# Tuning a nanobody against an archaeal CopG domain protein

The starting design was a nanobody (VHH) modelled against a mostly helical surface of an archaeal ribbon-helix-helix protein CopG domain-containing protein.

Target sequence: MTTEMITFKLEDTFLKDVDSVVKNQGFHSRTEFIRNALREKVEEAKLKEAMIQIAKLKGSSNNNTSDKKLEEIRNKVFEEFEKNLK

Starting nanobody: QVQLVESGGGLVQAGDSLRLSCAASGRTDSLNQMGWFRQAPGKERERVASIISIDDSTDYADSVKGRFTISRDNAKRTLYLQMNTLKPEDTAVYYCAAGDFSGNAYWGQGTQVTVSS

The two are predicted to dock like this:
């Protein structure tokens, strides 16, 4: 397991909002808050993409390749659901 | 933001059927999946069945395939689990669960199902 450092700049007024949320919602640090926010956004994006693919593929002809791809995506969604509920 | 309430549990004999219901309230339009989980005393909670909201595709644990059916009624915002040919090993607390697009998980309070031989 490796980690990488990233840096970025935020506008001063937005950073004040971030710090207010960190304090008011009980996060231990800016870093903890940012990591959680990024994780949530990445997971949300992946799930939305999976649902888009399911919607597209369910309307395709029932050829063998489309059926297998659809089942793979469905299985990933089912597995992630079980993981998120632990 | 989402509340789940199970009902329909009880004491039955082996071979009987039961139907569990789960009423969902709140912001249910953001849910991408719903499912049923169960936990027997001294065991880990296990997935029983789940359903994807976009296409109603389903997945079942091997131990319940052919006997249990998950379904939902979108108009009533209700999830069902029809349990046929019940066995003593199906005895557990059954939980309704849901997930939204933000990765939040929601659980009901659970309903007890007891199957005597």
């Amino acid at each position: 397991m490796t980690t990488e450092m990233i840096t970025f700049k935020l506008e001063d007024t937005f950073l004040k909002d971030v710090d207010s949320v960190v304090k008011n919602q009980g996060f231990h640090s800016r870093t903890e808050f940012i990591r959680n926010a990024l994780r949530e956004k990445v997971e949300e994006a992946k799930l939305k993409e999976a649902m888009i693919q399911i919607a597209k593929l369910k309307g395709s002809s029932n050829n063998n390749t489309s059926d297998k791809k659809l089942e793979e995506i469905r299985n990933k969604v089912f597995e992630e659901f079980e993981k998120n509920l632990k | 933001q989402v509340q789940l309430v199970e009902s329909g549990g009880g004491l039955v004999q082996a071979g009987d059927s039961l139907r569990l219901s789960c009423a969902a309230s709140g912001r249910t339009d953001s849910l991408n999946q719903m499912g049923w989980f169960r936990q027997a005393p001294g065991k880990e909670r296990e997935r029983v069945a789940s359903i994807i909201s976009i296409d109603d595709s389903t997945d079942y644990a091997d131990s319940v395939k052919g006997r249990f059916t998950i379904s939902r009624d979108n108009a009533k915002r209700t999830l069902y689990l029809q349990m046929n040919t019940l066995k003593p090993e199906d005895t557990a607390v059954y939980y309704c669960a849901a997930g939204d697009f933000s990765g939040n998980a929601y659980w009901g309070q659970g309903t007890q199902v007891t199957v005597s031989s």

Residues are numbered sequentially along each chain, not by an antibody scheme. In CDR2, Ile52 and Ile54 covered a hydrophobic patch around target Met51, while Asp55 formed a salt bridge with target Arg74. Phe101 of CDR3 lay against target Leu47, Lys48 and Met51. The framework took part too, with Phe37 and Trp107 meeting target Leu85, and Arg47 pairing with target Glu82.

All structures and binding effects here are model predictions, and experiments might show otherwise. Each mutant was compared with its parent, the best design up to that point.

## 1. G35K

G35K was predicted to impair binding. Gly35 in CDR1 had only grazed target Phe81, and the mutant could not be placed reliably on the target. A long, charged lysine probably lacked room beside that aromatic ring. The parent was kept.

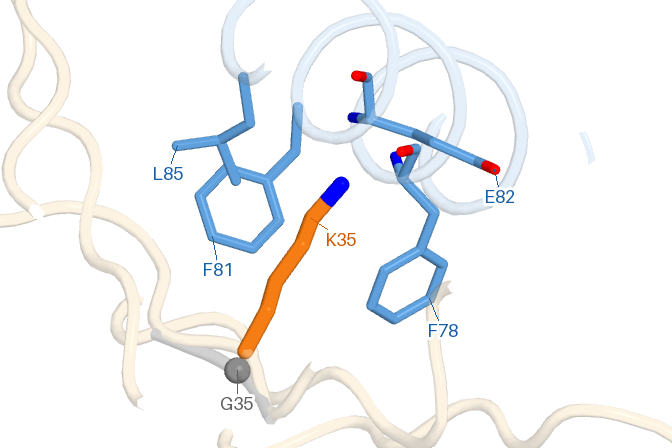
G35K is laid onto the parent's pose, with the old residue gray, the new side chain orange, and target Phe78, Phe81, Glu82 and Leu85 blue. Dashes in these pictures mark polar contacts in a single prediction; the text counts only contacts that most of the models share.

## 2. G99L

G99L left computed binding about the same. In CDR3, leucine rested against target Phe81 and Asn84, where glycine had hardly reached Phe81. Elsewhere, binder Phe37 traded target Glu82 for Phe81, and binder Ser50 lost target Phe78, possibly offsetting the added packing. Gly99 stayed.

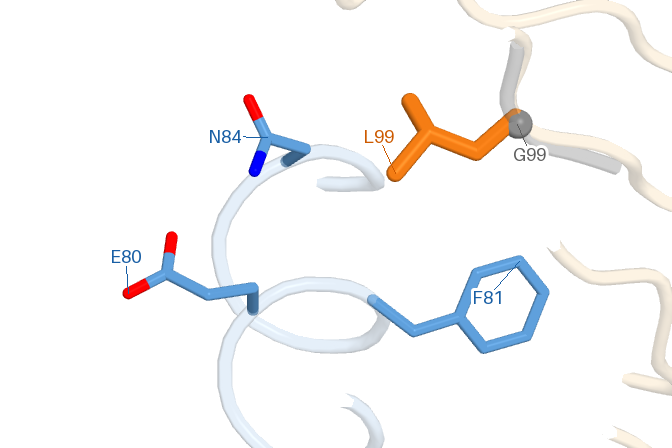
G99L is shown with target Glu80, Phe81 and Asn84.

## 3. M34V + D59I

M34V + D59I was predicted to improve binding. Position 34 in CDR1 remained at the fringe of target Phe81, while Ile59 in CDR2 took over aspartate's contact with target Phe78. Binder Arg47 gained a hydrogen bond to the Phe78 backbone, although binder Ser57 lost its bond to target Arg74.

A hydrocarbon plausibly suited the aromatic ring better than a carboxylate, but this mutant alone could not separate the changes. Both passed into the new parent.

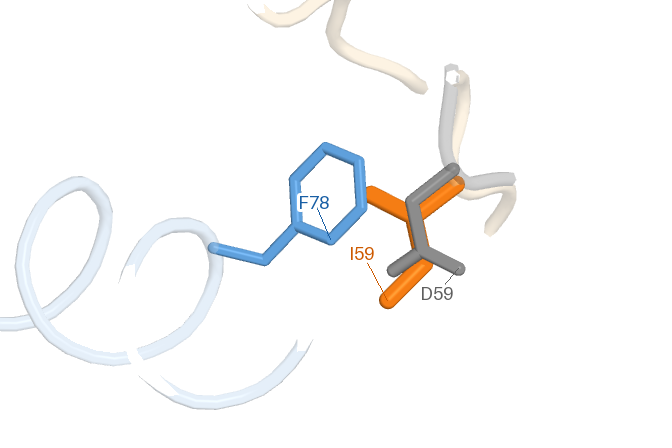
D59I is shown beside target Phe78.

## 4. A105E

With A105E, computed binding went down sharply. Ala105 in CDR3 had nestled against target Leu85, and no dependable binding mode emerged with glutamate. Its size, its charge or both probably conflicted with that nonpolar contact. Alanine was retained.

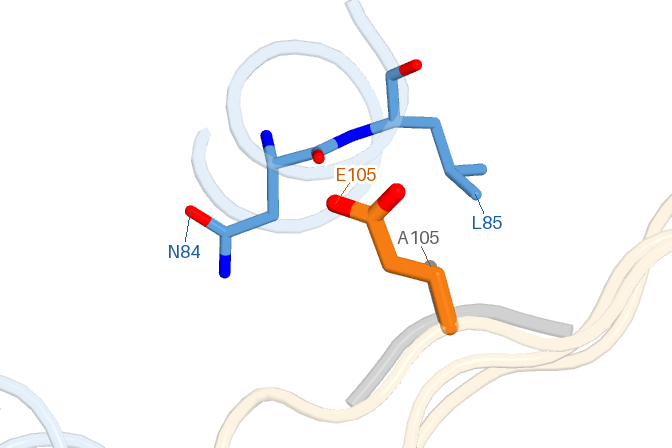
A105E is overlaid on the parent's pose near target Asn84 and Leu85.

## 5. V34L + G35V

The V34L + G35V mutant was a much poorer predicted binder. Both CDR1 positions had made only glancing contact with target Phe81, and the mutant's placement was uncertain. Crowding at position 35 would agree with G35K, though Leu34 may have contributed. Neither change was kept.

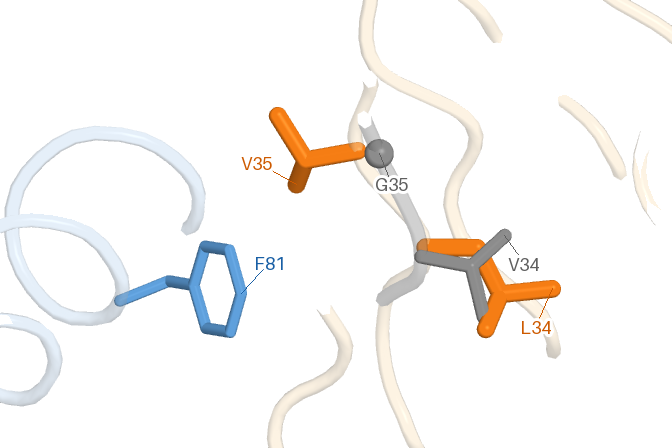
V34L + G35V is shown with target Phe81.

## 6. I59D

The predicted effect of I59D was negative. The restored aspartate still touched target Phe78, but binder Arg47 lost its hydrogen bond to that residue's backbone, even as binder Ile52 gained contact with target Ile54. Because Val34 remained, this reversal isolated a benefit of Ile59, which stayed in the parent.

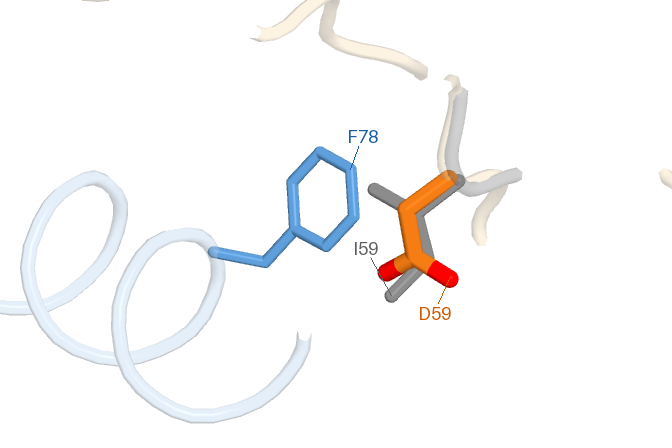
I59D is shown next to target Phe78.

## 7. I54F

I54F was predicted to diminish binding greatly. The binder's Ile54 in CDR2 had fitted against target Met51, Ile54 and Ala55, with a backbone hydrogen bond to target Lys58. Phenylalanine gave no trustworthy pose and was discarded. Both side chains are hydrophobic, so the larger, rigid ring was probably a poor match in shape.

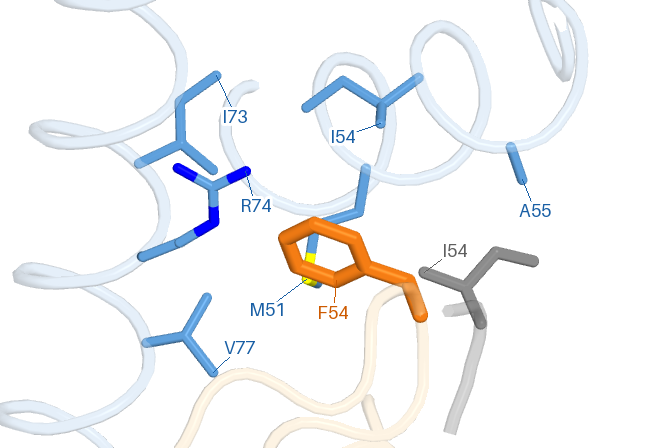
I54F is shown among target Met51, Ile54, Ala55, Ile73, Arg74 and Val77.

## 8. F101L

Computed binding went up with F101L. In the parent, Phe101 of CDR3 had contacted target Lys48 and Met51; leucine met Leu47 and Lys48 instead. Binder Ile52 also picked up target Ile54. The smaller, still hydrophobic side chain may have settled more easily against the helix. This mutant became the parent.

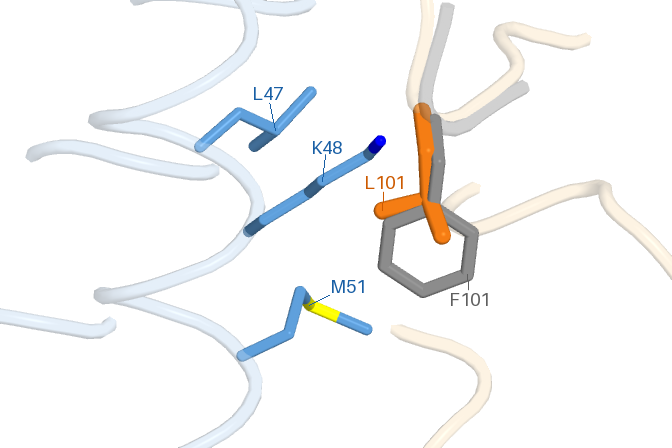
F101L is shown with target Leu47, Lys48 and Met51.

## 9. Q33V

The predicted effect of Q33V was neutral. Valine preserved this CDR1 position's packing against target Phe78 and Phe81 but gave up glutamine's hydrogen bond to the target Val77 backbone. Binder Arg47 also lost its bond to the Phe78 backbone, while binder Leu101 reached target Met51. Nonpolar contact may have compensated for the missing bonds. Gln33 stayed.

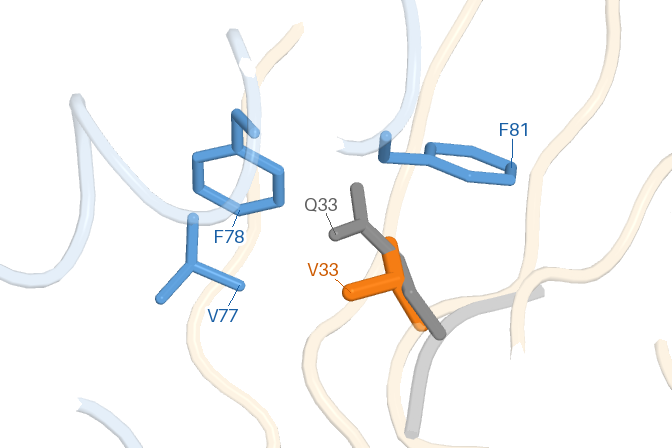
Q33V is shown with target Val77, Phe78 and Phe81.

## 10. G35E + L101F

G35E + L101F was predicted to impair binding severely. Gly35 had bordered target Phe81, and Leu101 had leaned on target Leu47 and Lys48; the mutant had no reliable placement. L101F merely restored the previous parent, so the lost pose pointed to Glu35, probably too bulky or too charged for its surroundings. Both changes were dropped.

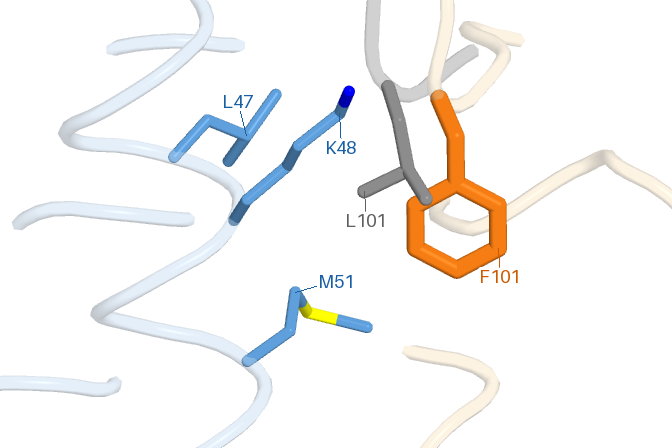
L101F is shown on the parent's pose with target Leu47, Lys48 and Met51.

## 11. N32L + A97V

N32L + A97V made a poorer predicted binder. In CDR1, Leu32 kept target Met51 and added Leu47; in CDR3, Val97 kept target Leu85 and added Phe81. The broader contacts did not explain the decline, and neither change could be singled out. The parent stood.

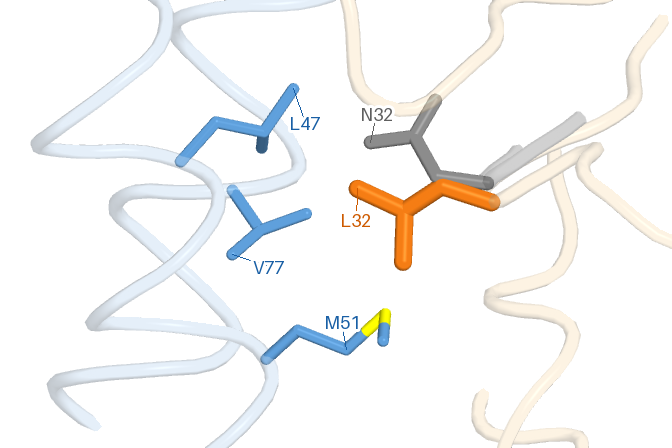
N32L is shown with target Leu47, Met51 and Val77.

## 12. N32S + S102G

Computed binding held roughly steady with N32S + S102G. Ser32 touched target Met51 as asparagine had, and position 102 in CDR3 remained marginal to target Glu44. Both sites seemed to tolerate smaller residues, but the changes were not adopted.

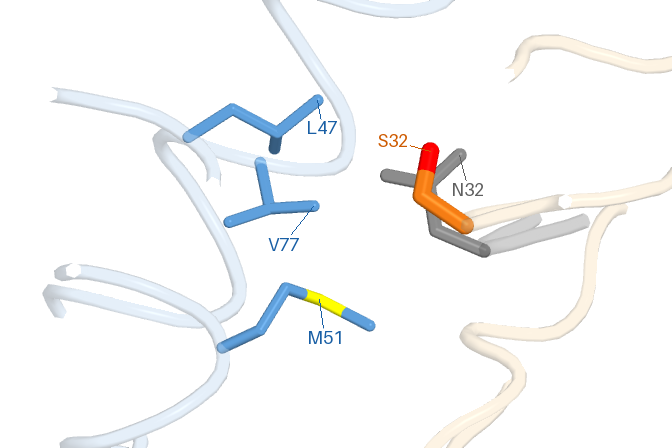
N32S is shown near target Leu47, Met51 and Val77.

## 13. I59D

I59D, now made in the parent carrying Leu101, was again predicted to diminish binding. Aspartate stayed against target Phe78, and binder Arg47 once more lost its hydrogen bond to the Phe78 backbone. Ile59, which was retained, may therefore have helped both through its own packing and by supporting a neighbour's bond.

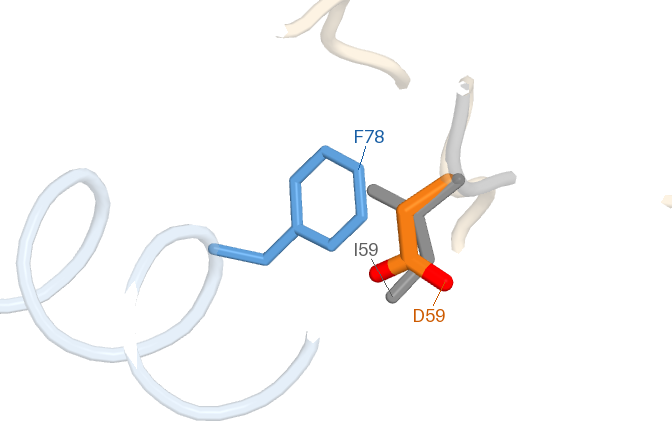
I59D is shown against target Phe78.

## 14. T58S

T58S made no appreciable difference to predicted binding. With either side chain, this CDR2 position only skimmed target Phe78, suggesting that threonine's methyl group did little at the interface. Thr58 remained.

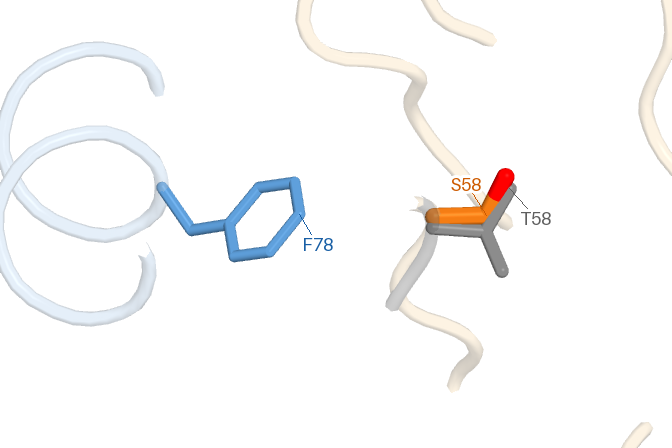
T58S is shown near target Phe78.

## 15. N32L + D100N

The predicted effect of N32L + D100N was strongly negative. Asn32 had contacted target Met51, and Asp100 in CDR3 had scarcely reached target Leu47. The mutant could not be positioned with confidence and was set aside. Leu32 had now appeared in two poorer mutants, but never alone, so its role remained unproven.

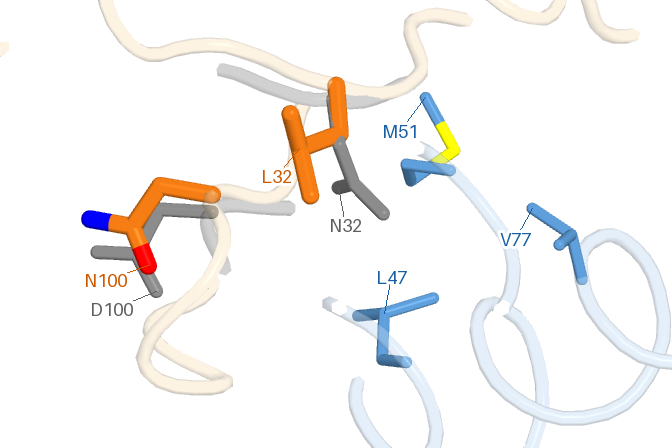
N32L + D100N is shown with target Leu47, Met51 and Val77.

## 16. G103R

G103R was predicted to boost binding. Gly103 in CDR3 had only brushed target Asn84. Arginine lay along target Glu43 and Glu44, formed a salt bridge with Glu80 and made a backbone hydrogen bond to Asn84. Binder Leu101 gained target Met51, while binder Ala97 lost target Leu85. A long, positive side chain probably complemented this acidic patch, and the change was kept.

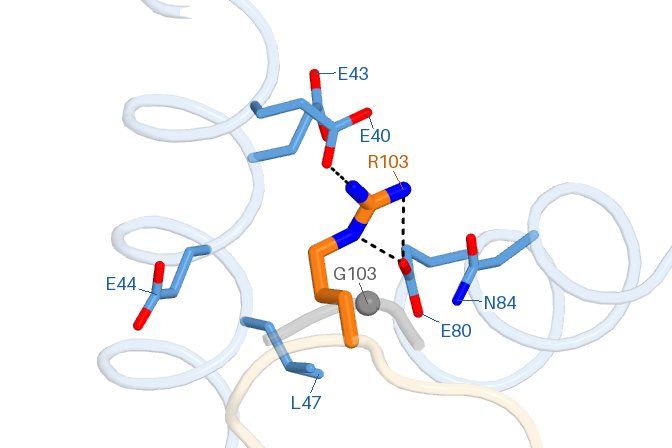
G103R is shown with target Glu40, Glu43, Glu44, Leu47, Glu80 and Asn84.

## The final design

The best design carried M34V + D59I + F101L + G103R. It was a far better predicted binder than the start, with an interface modelled at moderate confidence.

Final nanobody: QVQLVESGGGLVQAGDSLRLSCAASGRTDSLNQVGWFRQAPGKERERVASIISIDDSTIYADSVKGRFTISRDNAKRTLYLQMNTLKPEDTAVYYCAAGDLSRNAYWGQGTQVTVSS

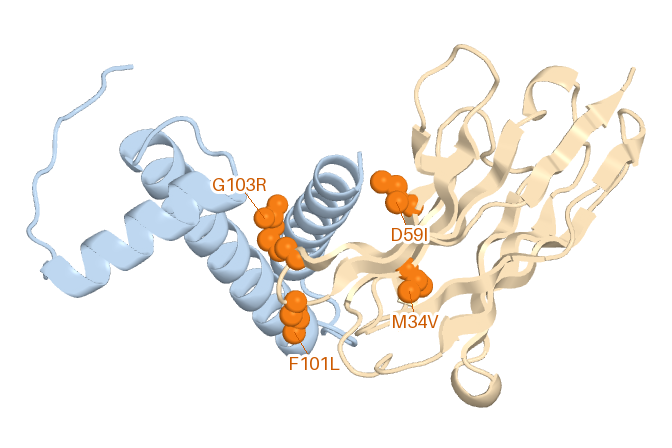
The final complex is shown with the target pale blue, the binder pale orange and the side chains that differ from the start as orange spheres.

## What this target wants from a binder

The predictions favored aliphatic side chains on the target's hydrophobic surface: binder Ile54 near target Met51 and Ala55, Ile59 on target Phe78, and Leu101 along target Leu47, Lys48 and Met51. Binder Ile52, Phe37, Ala105 and Trp107 completed the nonpolar contact.

Around that surface they favored complementary charge, notably binder Arg103 among target Glu43, Glu44 and Glu80. The salt bridges from binder Asp55 to target Arg74 and binder Arg47 to target Glu82 persisted, though neither was tested by a change.

They disfavored phenylalanine at binder positions 54 and 101, acidic residues at 59 and 105, and every mutant that replaced Gly35. Added hydrophobic contact alone, as with Leu99, did not ensure better predicted binding.